Interviewer: The target is a DUF4348 domain-containing protein from Saprospiraceae.

Target sequence: MIGLLSCRPKADTQHGPETEFKEGQNEFDLLPESFKHFYSEFHKDSLFQIAHVTFPLEGLPDLTDPEYIGDEKFFWSADQWRFHNAMNSDNPKFKVSYTNMGNVLIIETVTDIKYDLTMIRRFAFSNGQWALIYYAGMNKYSVKEK

Starting minibinder: NDDDDEAEKRLRKLLKEHLSDEQAKEFMKFAKEFKKNPKNGQDIESLFSSMKDVLSKDAFIKILAQLVRFFGSLSTKTIKRLYKAVQQ

The predicted pose of the binder on its target:
Amino acid sequence: MIGLLSCRPKADTQHGPETEFKEGQNEFDLLPESFKHFYSEFHKDSLFQIAHVTFPLEGLPDLTDPEYIGDEKFFWSADQWRFHNAMNSDNPKFKVSYTNMGNVLIIETVTDIKYDLTMIRRFAFSNGQWALIYYAGMNKYSVKEK
Amino acid sequence: NDDDDEAEKRLRKLLKEHLSDEQAKEFMKFAKEFKKNPKNGQDIESLFSSMKDVLSKDAFIKILAQLVRFFGSLSTKTIKRLYKAVQQ
């Protein structure tokens, strides 16, 4: 009975990898289990998130003039911190990618496809813990950033 | 400020665990100069390449992660190039 087999294959298909590949989704699944666990906890609880951010946090504010990117240091403060939501979802508005450097430095880039704005977060593993160590808000990067 | 002191302290500690005191001093001097003038990106790649024969890959990657914390303003492209240099 195709319907009964479809129920079982549907469950397997829903649990298994999708035939349609989404870059951010598959890249995240390949990250270390310790990071994936940390990532889940980091985005569930605001106290946990703040405790695992290196403040003052180096980065960039949103919509920094491309001409000045790299010229000045910018730091996020703890008392101005806004809660971050997870970015590894299947939201078609964004392209998410990950670069894993030896399981000790993971770079997340999130690009708003419509506006070509990119957010960057860097996570580092140190002393048995993951932490957010860099956050650049949504910015447009020029060709000279190459 | 307090974050610069902590990042520098962590980097210096790792360097001293894997390099002689003289090499660690030289690396820290170079890293501080590069932080002030990032236009020397080729020079930091050369410094990493020269340490390749002295350091294990795991030590190198840990040092790279602390260096990224220390500099903070490195572009993603530069970080990836440094990582490739570590993997040679």

Designer: All structures and binding effects here are computed, not measured.

Interviewer: Round one mutates the binder with A65L in helix 4 and Y83E in helix 5. Is that an upgrade?

Designer: The start has no reliable pose, so its contacts are unknown. No, this is a predicted downgrade, also without a pose to explain it.

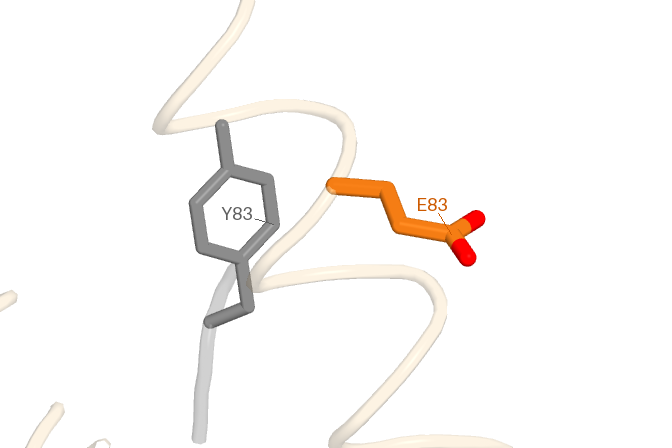
Y83E, with the old side chain gray and the new orange; target residues, blue in close-ups, are too distant to appear. Dashes in these pictures mark polar contacts in a single prediction; a bond that most other predictions lack is treated as absent in the text.

Interviewer: Where do I61F and I79Y, in those same helices, stand against the incumbent?

Designer: Behind it in predicted binding. The larger aromatics yield no dependable placement, leaving the cause unclear.

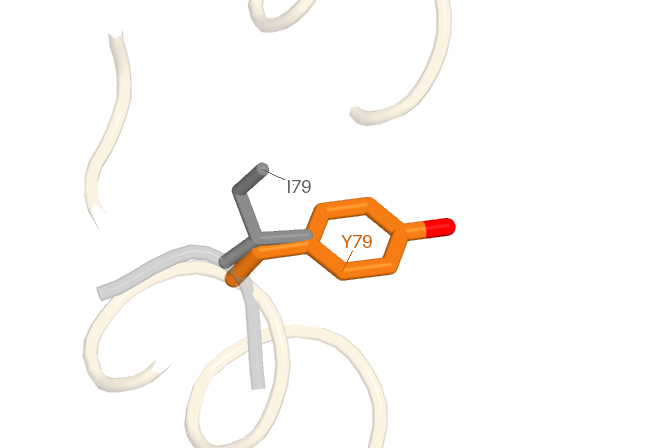
I79Y, with no target residue near enough to draw.

Interviewer: What happens to affinity with Q66L in helix 4 and S73E in the following loop?

Designer: Predicted affinity falls, again without trustworthy contacts to interpret.

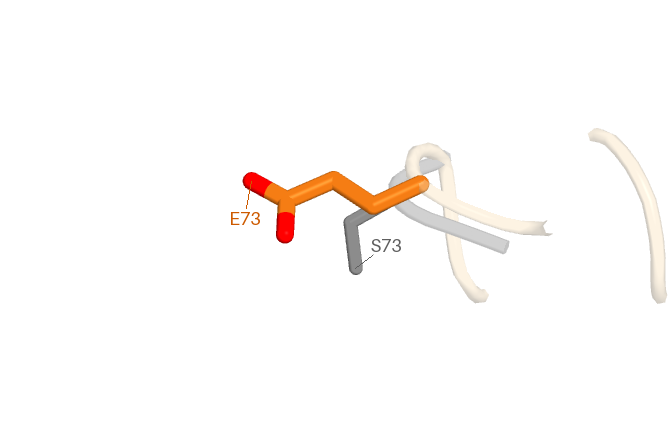
S73E, with no target residue within drawing range.

Interviewer: What would you expect from R69A in helix 4 with S73K?

Designer: Expect roughly unchanged binding. Moving a positive charge from helix to loop leaves the pose uncertain, and the start remains the incumbent.

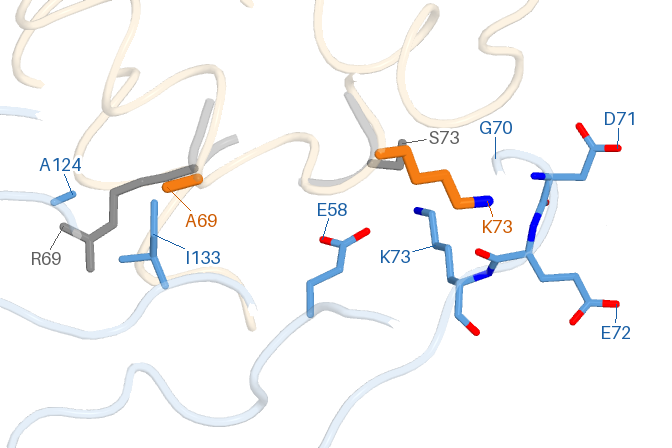
R69A and S73K, with target residues including Glu58, Lys73, Ala124 and Ile133.

Interviewer: Is R69L with the loop mutation L74E predicted to bind better?

Designer: No, predicted worse, and no settled pose shows why.

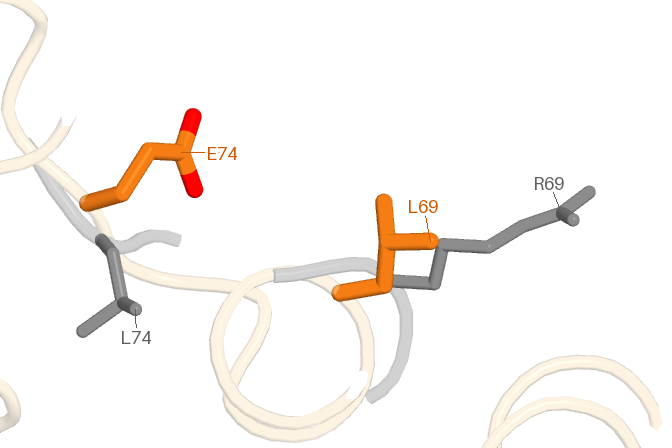
R69L and L74E, with no target residue close enough to show.

Interviewer: Suppose D3R in helix 1 and S73G are present. Is the binder poorer?

Designer: No, it is predicted to be far better, and becomes the incumbent. Arg3 rests against target Pro56, and the Gly73 backbone hydrogen-bonds to target Glu58. Arginine's reach and glycine's flexibility may both help, but their shares are inseparable.

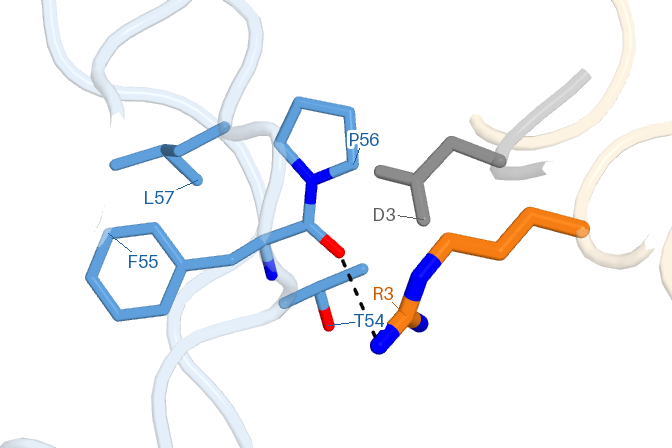
D3R beside target Thr54, Phe55, Pro56 and Leu57.

Interviewer: Are L64F and R69I in helix 4, with T76E in helix 5, an upgrade?

Designer: Leu64 grazes target Met101, Arg69 hydrogen-bonds to target Thr54 and Ser126 and touches Ile133, and Thr76 meets target Ile107. Yes, a predicted upgrade, and all three stay. Phe64 packs against target Met101 and Leu105, Ile69 against target Ala124 and Ile133, and Glu76 retains target Ile107. Plausibly, the nonpolar side chains suit these hydrophobic strands, though no mutation is isolated.

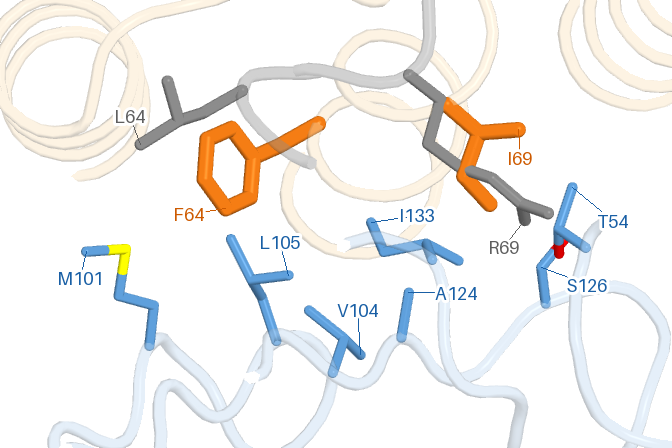
R69I and L64F, with target residues including Met101, Leu105, Ala124 and Ile133.

Interviewer: Where do I61T and A65F stand against the incumbent?

Designer: Ile61 and Ala65 both touch target Val104, and Ile61 also meets target Gly102. The variant is predicted far behind, with no reliable pose. Phenylalanine may crowd a tight spot while threonine offers less nonpolar surface.

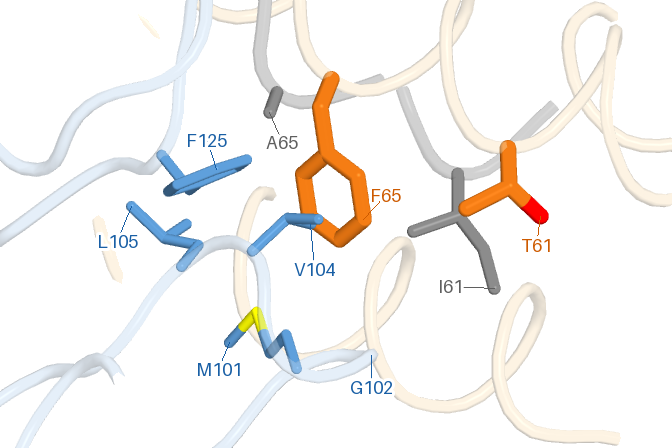
I61T and A65F overlaid on the earlier pose, near target Met101, Gly102, Val104, Leu105 and Phe125.

Interviewer: What happens to affinity with Q66Y, V68L and G73Y?

Designer: Gln66 hydrogen-bonds to target Ser126, Val68 sits against target Leu105, and Gly73 bonds to target Glu58. Predicted affinity falls sharply. The binder adopts another pose, where none of the replacements holds a contact. Their added bulk may not fit the earlier arrangement.

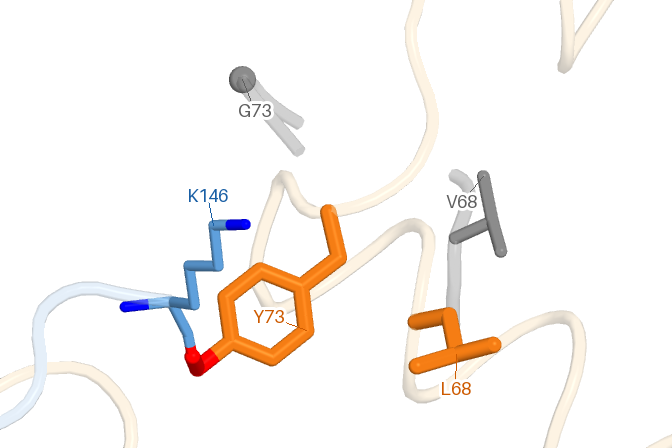
G73Y and V68L in the variant's pose, with target Lys146.

Interviewer: What would you expect from R3F, I61T, G72N and L74D?

Designer: Arg3 touches target Thr54 and Pro56, and Ile61 target Gly102 and Val104. In the loop, Gly72 brushes target Glu58, and Leu74's backbone bonds to target Arg122. Expect much weaker binding. The pose shifts, Phe3 and Asn72 reach target Ile133, Thr61 keeps only target Gly102, and Asp74 disengages. Lost hydrogen bonds to target Glu58, Arg122 and Ser126 probably outweigh the gains.

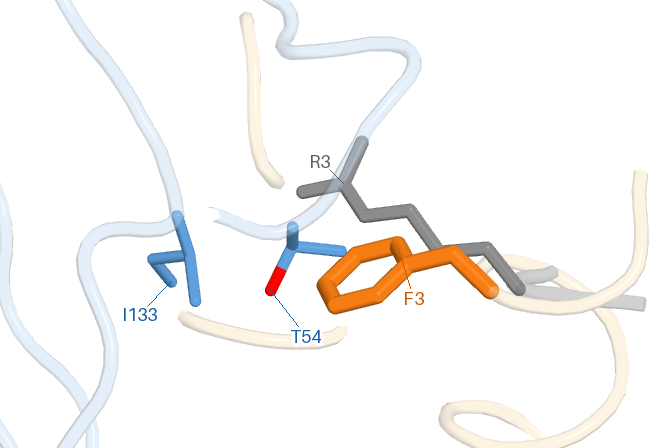
R3F in the variant's pose, beside target Thr54 and Ile133.

Interviewer: Is G72P alone, replacing that glycine near target Glu58, predicted to bind better?

Designer: Yes, predicted better, and it carries forward. The Pro72 backbone hydrogen-bonds to target Arg122, although Glu76 leaves target Ile107. Proline restricts the backbone, perhaps holding the loop in a shape suited to that bond.

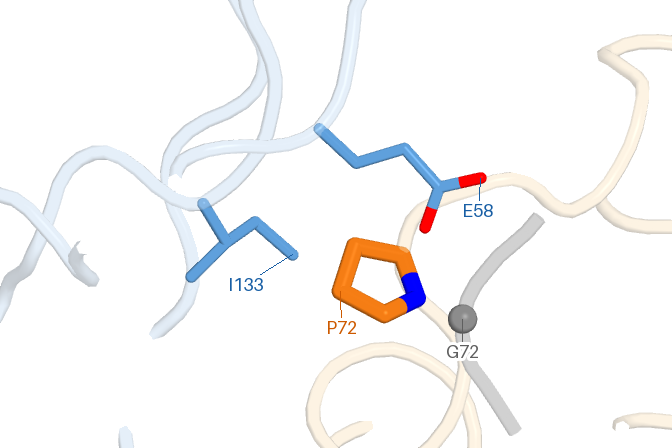
G72P with target Glu58 and Ile133.

Interviewer: Suppose S49K in helix 3 comes with I61L, F71E and L74M. Is the binder poorer?

Designer: Ser49 has no lasting contact, Ile61 touches target Val104, Phe71 in the loop skims target Lys73, and Leu74 bonds to target Arg122. No, it is predicted better, and all four stay. Lys49 remains uninvolved, while Leu61 and Met74 preserve the old contacts. Glu71 forms a salt bridge with target Lys73, which may outweigh its nearness to the like-charged target Glu58, though the gain belongs to the set.

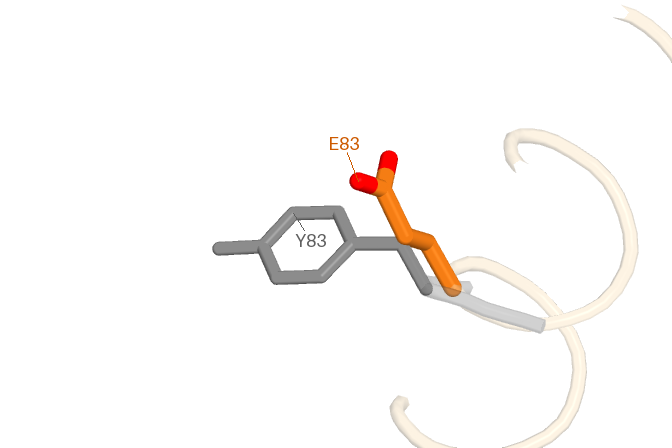
Y83E, from a separate variant, with no target residue near enough to draw.



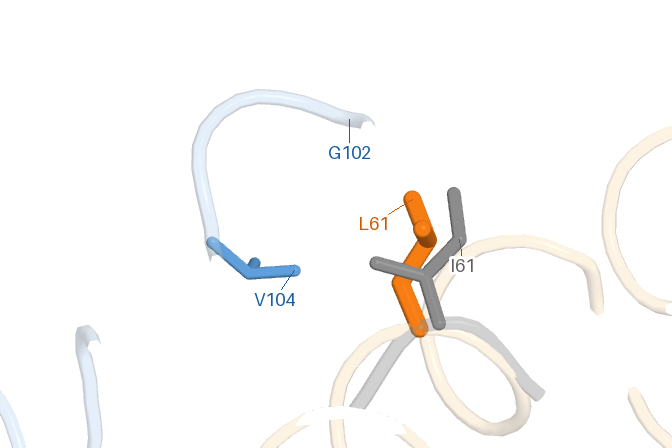
I61L beside target Gly102 and Val104.

Interviewer: Are F64A, I69L and E71K an upgrade?

Designer: Phe64 covers target Met101, Val104 and Leu105, Ile69 meets target Ala124 and Ile133, and Glu71 pairs with target Lys73. No, a large predicted downgrade, with a shifted pose. Leu69 keeps both partners, but Ala64 only grazes target Met101 and Lys71 loses the bridge. Reduced packing and charge reversal are the likely costs.

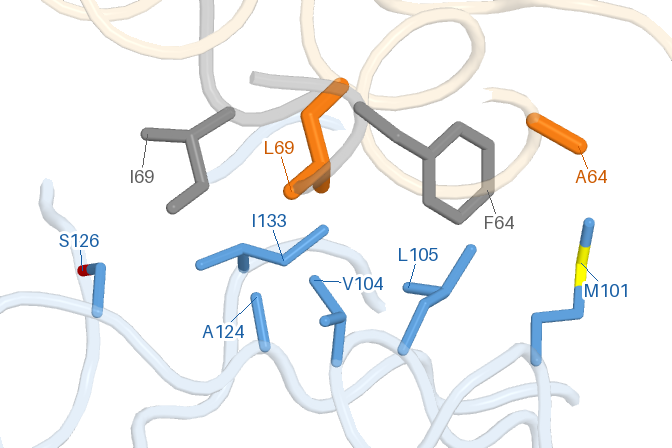
I69L and F64A, with target residues including Met101, Leu105, Ala124 and Ile133.

Interviewer: Where do V68W and, in helix 5, K80L stand against the incumbent?

Designer: Val68 touches target Leu105, and Lys80 just reaches target Met101. The variant is predicted far behind. Trp68 adds target Ile107 and Leu80 packs against target Met101, but Glu76 loses target Ile107 and Ile79 loses target Arg122. The bulky ring may displace helix 5.

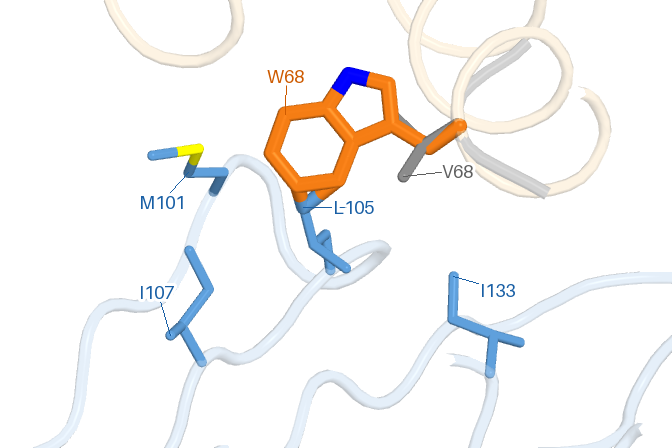
V68W among target Met101, Leu105, Ile107 and Ile133.

Interviewer: What happens to affinity with P72F, E76A and I79D?

Designer: Pro72 bonds to target Arg122, Glu76 touches target Ile107, and Ile79 lies against target Met101 and Arg122. Predicted affinity falls steeply, and no dependable pose remains. Loosening the loop and putting charge into a packed site could both contribute.

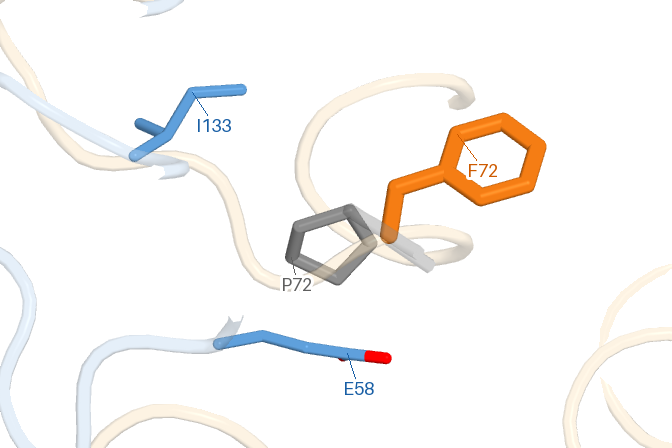
P72F overlaid on the earlier pose, with target Glu58 and Ile133.

Interviewer: What would you expect from R3L, I69Q and M74W?

Designer: Arg3 lies along target Thr54 to Pro56, bonding to the latter's backbone; Ile69 meets target Ala124 and Ile133; Met74 bonds to target Arg122. Expect much weaker binding. Leu3 retains only target Pro56, and Trp74 keeps its backbone bond. Gln69 keeps its packing but replaces Gln66 as partner to target Ser126. Shorter reach at position 3 and polarity at 69 may be responsible.

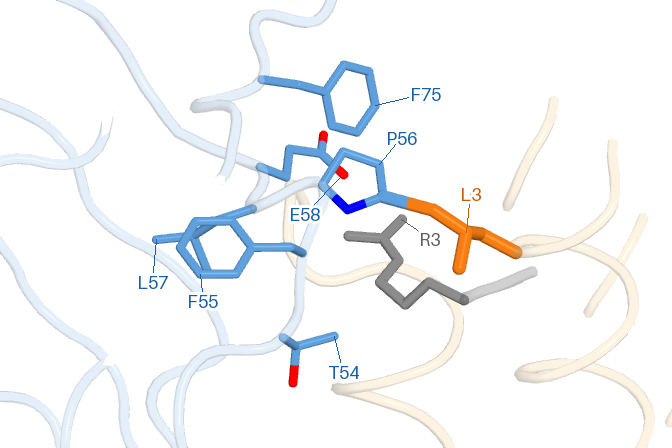
R3L, with target residues including Thr54, Phe55 and Pro56.

Interviewer: Is R10H in helix 1, with A65S and Y83N, predicted to bind better?

Designer: Arg10 brushes target Ser126 and Asn127, Ala65 touches target Val104, and Tyr83 covers target Met101 and Gly102. No, predicted worse. The pose shifts: His10 keeps the faint contacts, Ser65 bonds to the target Met101 backbone, and Asn83 merely skims target Thr99. Lost aromatic packing may matter. The separate variant Q66Y, K77I and Y83E, made directly after G72P and compared with that incumbent, agrees: it is predicted far worse. There, Tyr66 trades target Ser126 for Val104, Ile77 trades a faint touch on target Lys146 for Glu67, and Glu83 disengages.

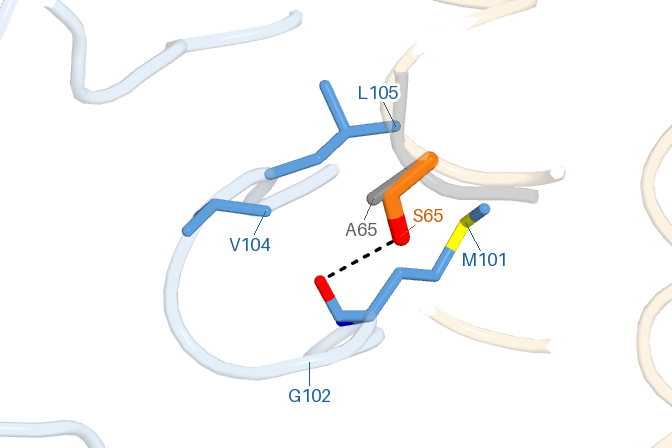
A65S in the variant's pose, beside target Met101, Gly102, Val104 and Leu105.

Interviewer: Which design is best overall?

Designer: The one carrying D3R, S49K, I61L, L64F, R69I, F71E, G72P, S73G, L74M and T76E, predicted to bind far better than the start: NDRDDEAEKRLRKLLKEHLSDEQAKEFMKFAKEFKKNPKNGQDIESLFKSMKDVLSKDAFLKIFAQLVIFEPGMSEKTIKRLYKAVQQ

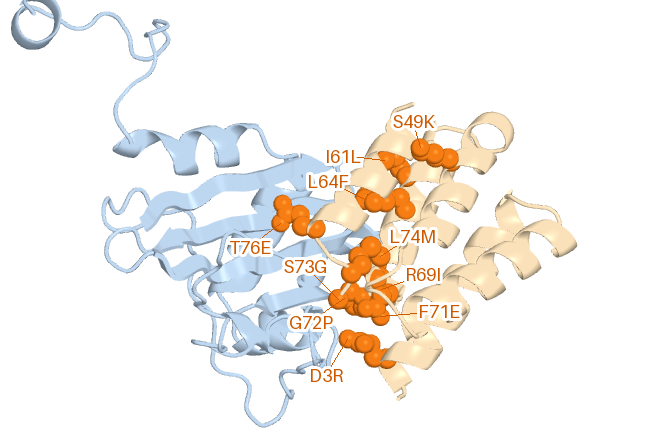
The final complex, target pale blue and binder pale orange, with mutated side chains as orange spheres.

Interviewer: What does this target want from a binder?

Designer: The predictions favor a nonpolar helix face, binder Leu61, Phe64, Ala65, Val68 and Ile69, against target Met101, Val104, Leu105, Ala124 and Ile133. Binder Ile79 and Tyr83 extend that packing. Around it, Arg3 reaches target Pro56, Gln66 bonds to target Ser126, and Glu71 pairs with target Lys73. The binder's Pro72, Gly73, Met74 loop offers its backbone to target Arg122.

They disfavor bulk at binder positions 65, 66, 68 and 73, shrinking 64, a positive charge at 71, and small polar or acidic replacements at 61, 74, 79 and 83. Those warnings come from combined mutations, so each remains an inference.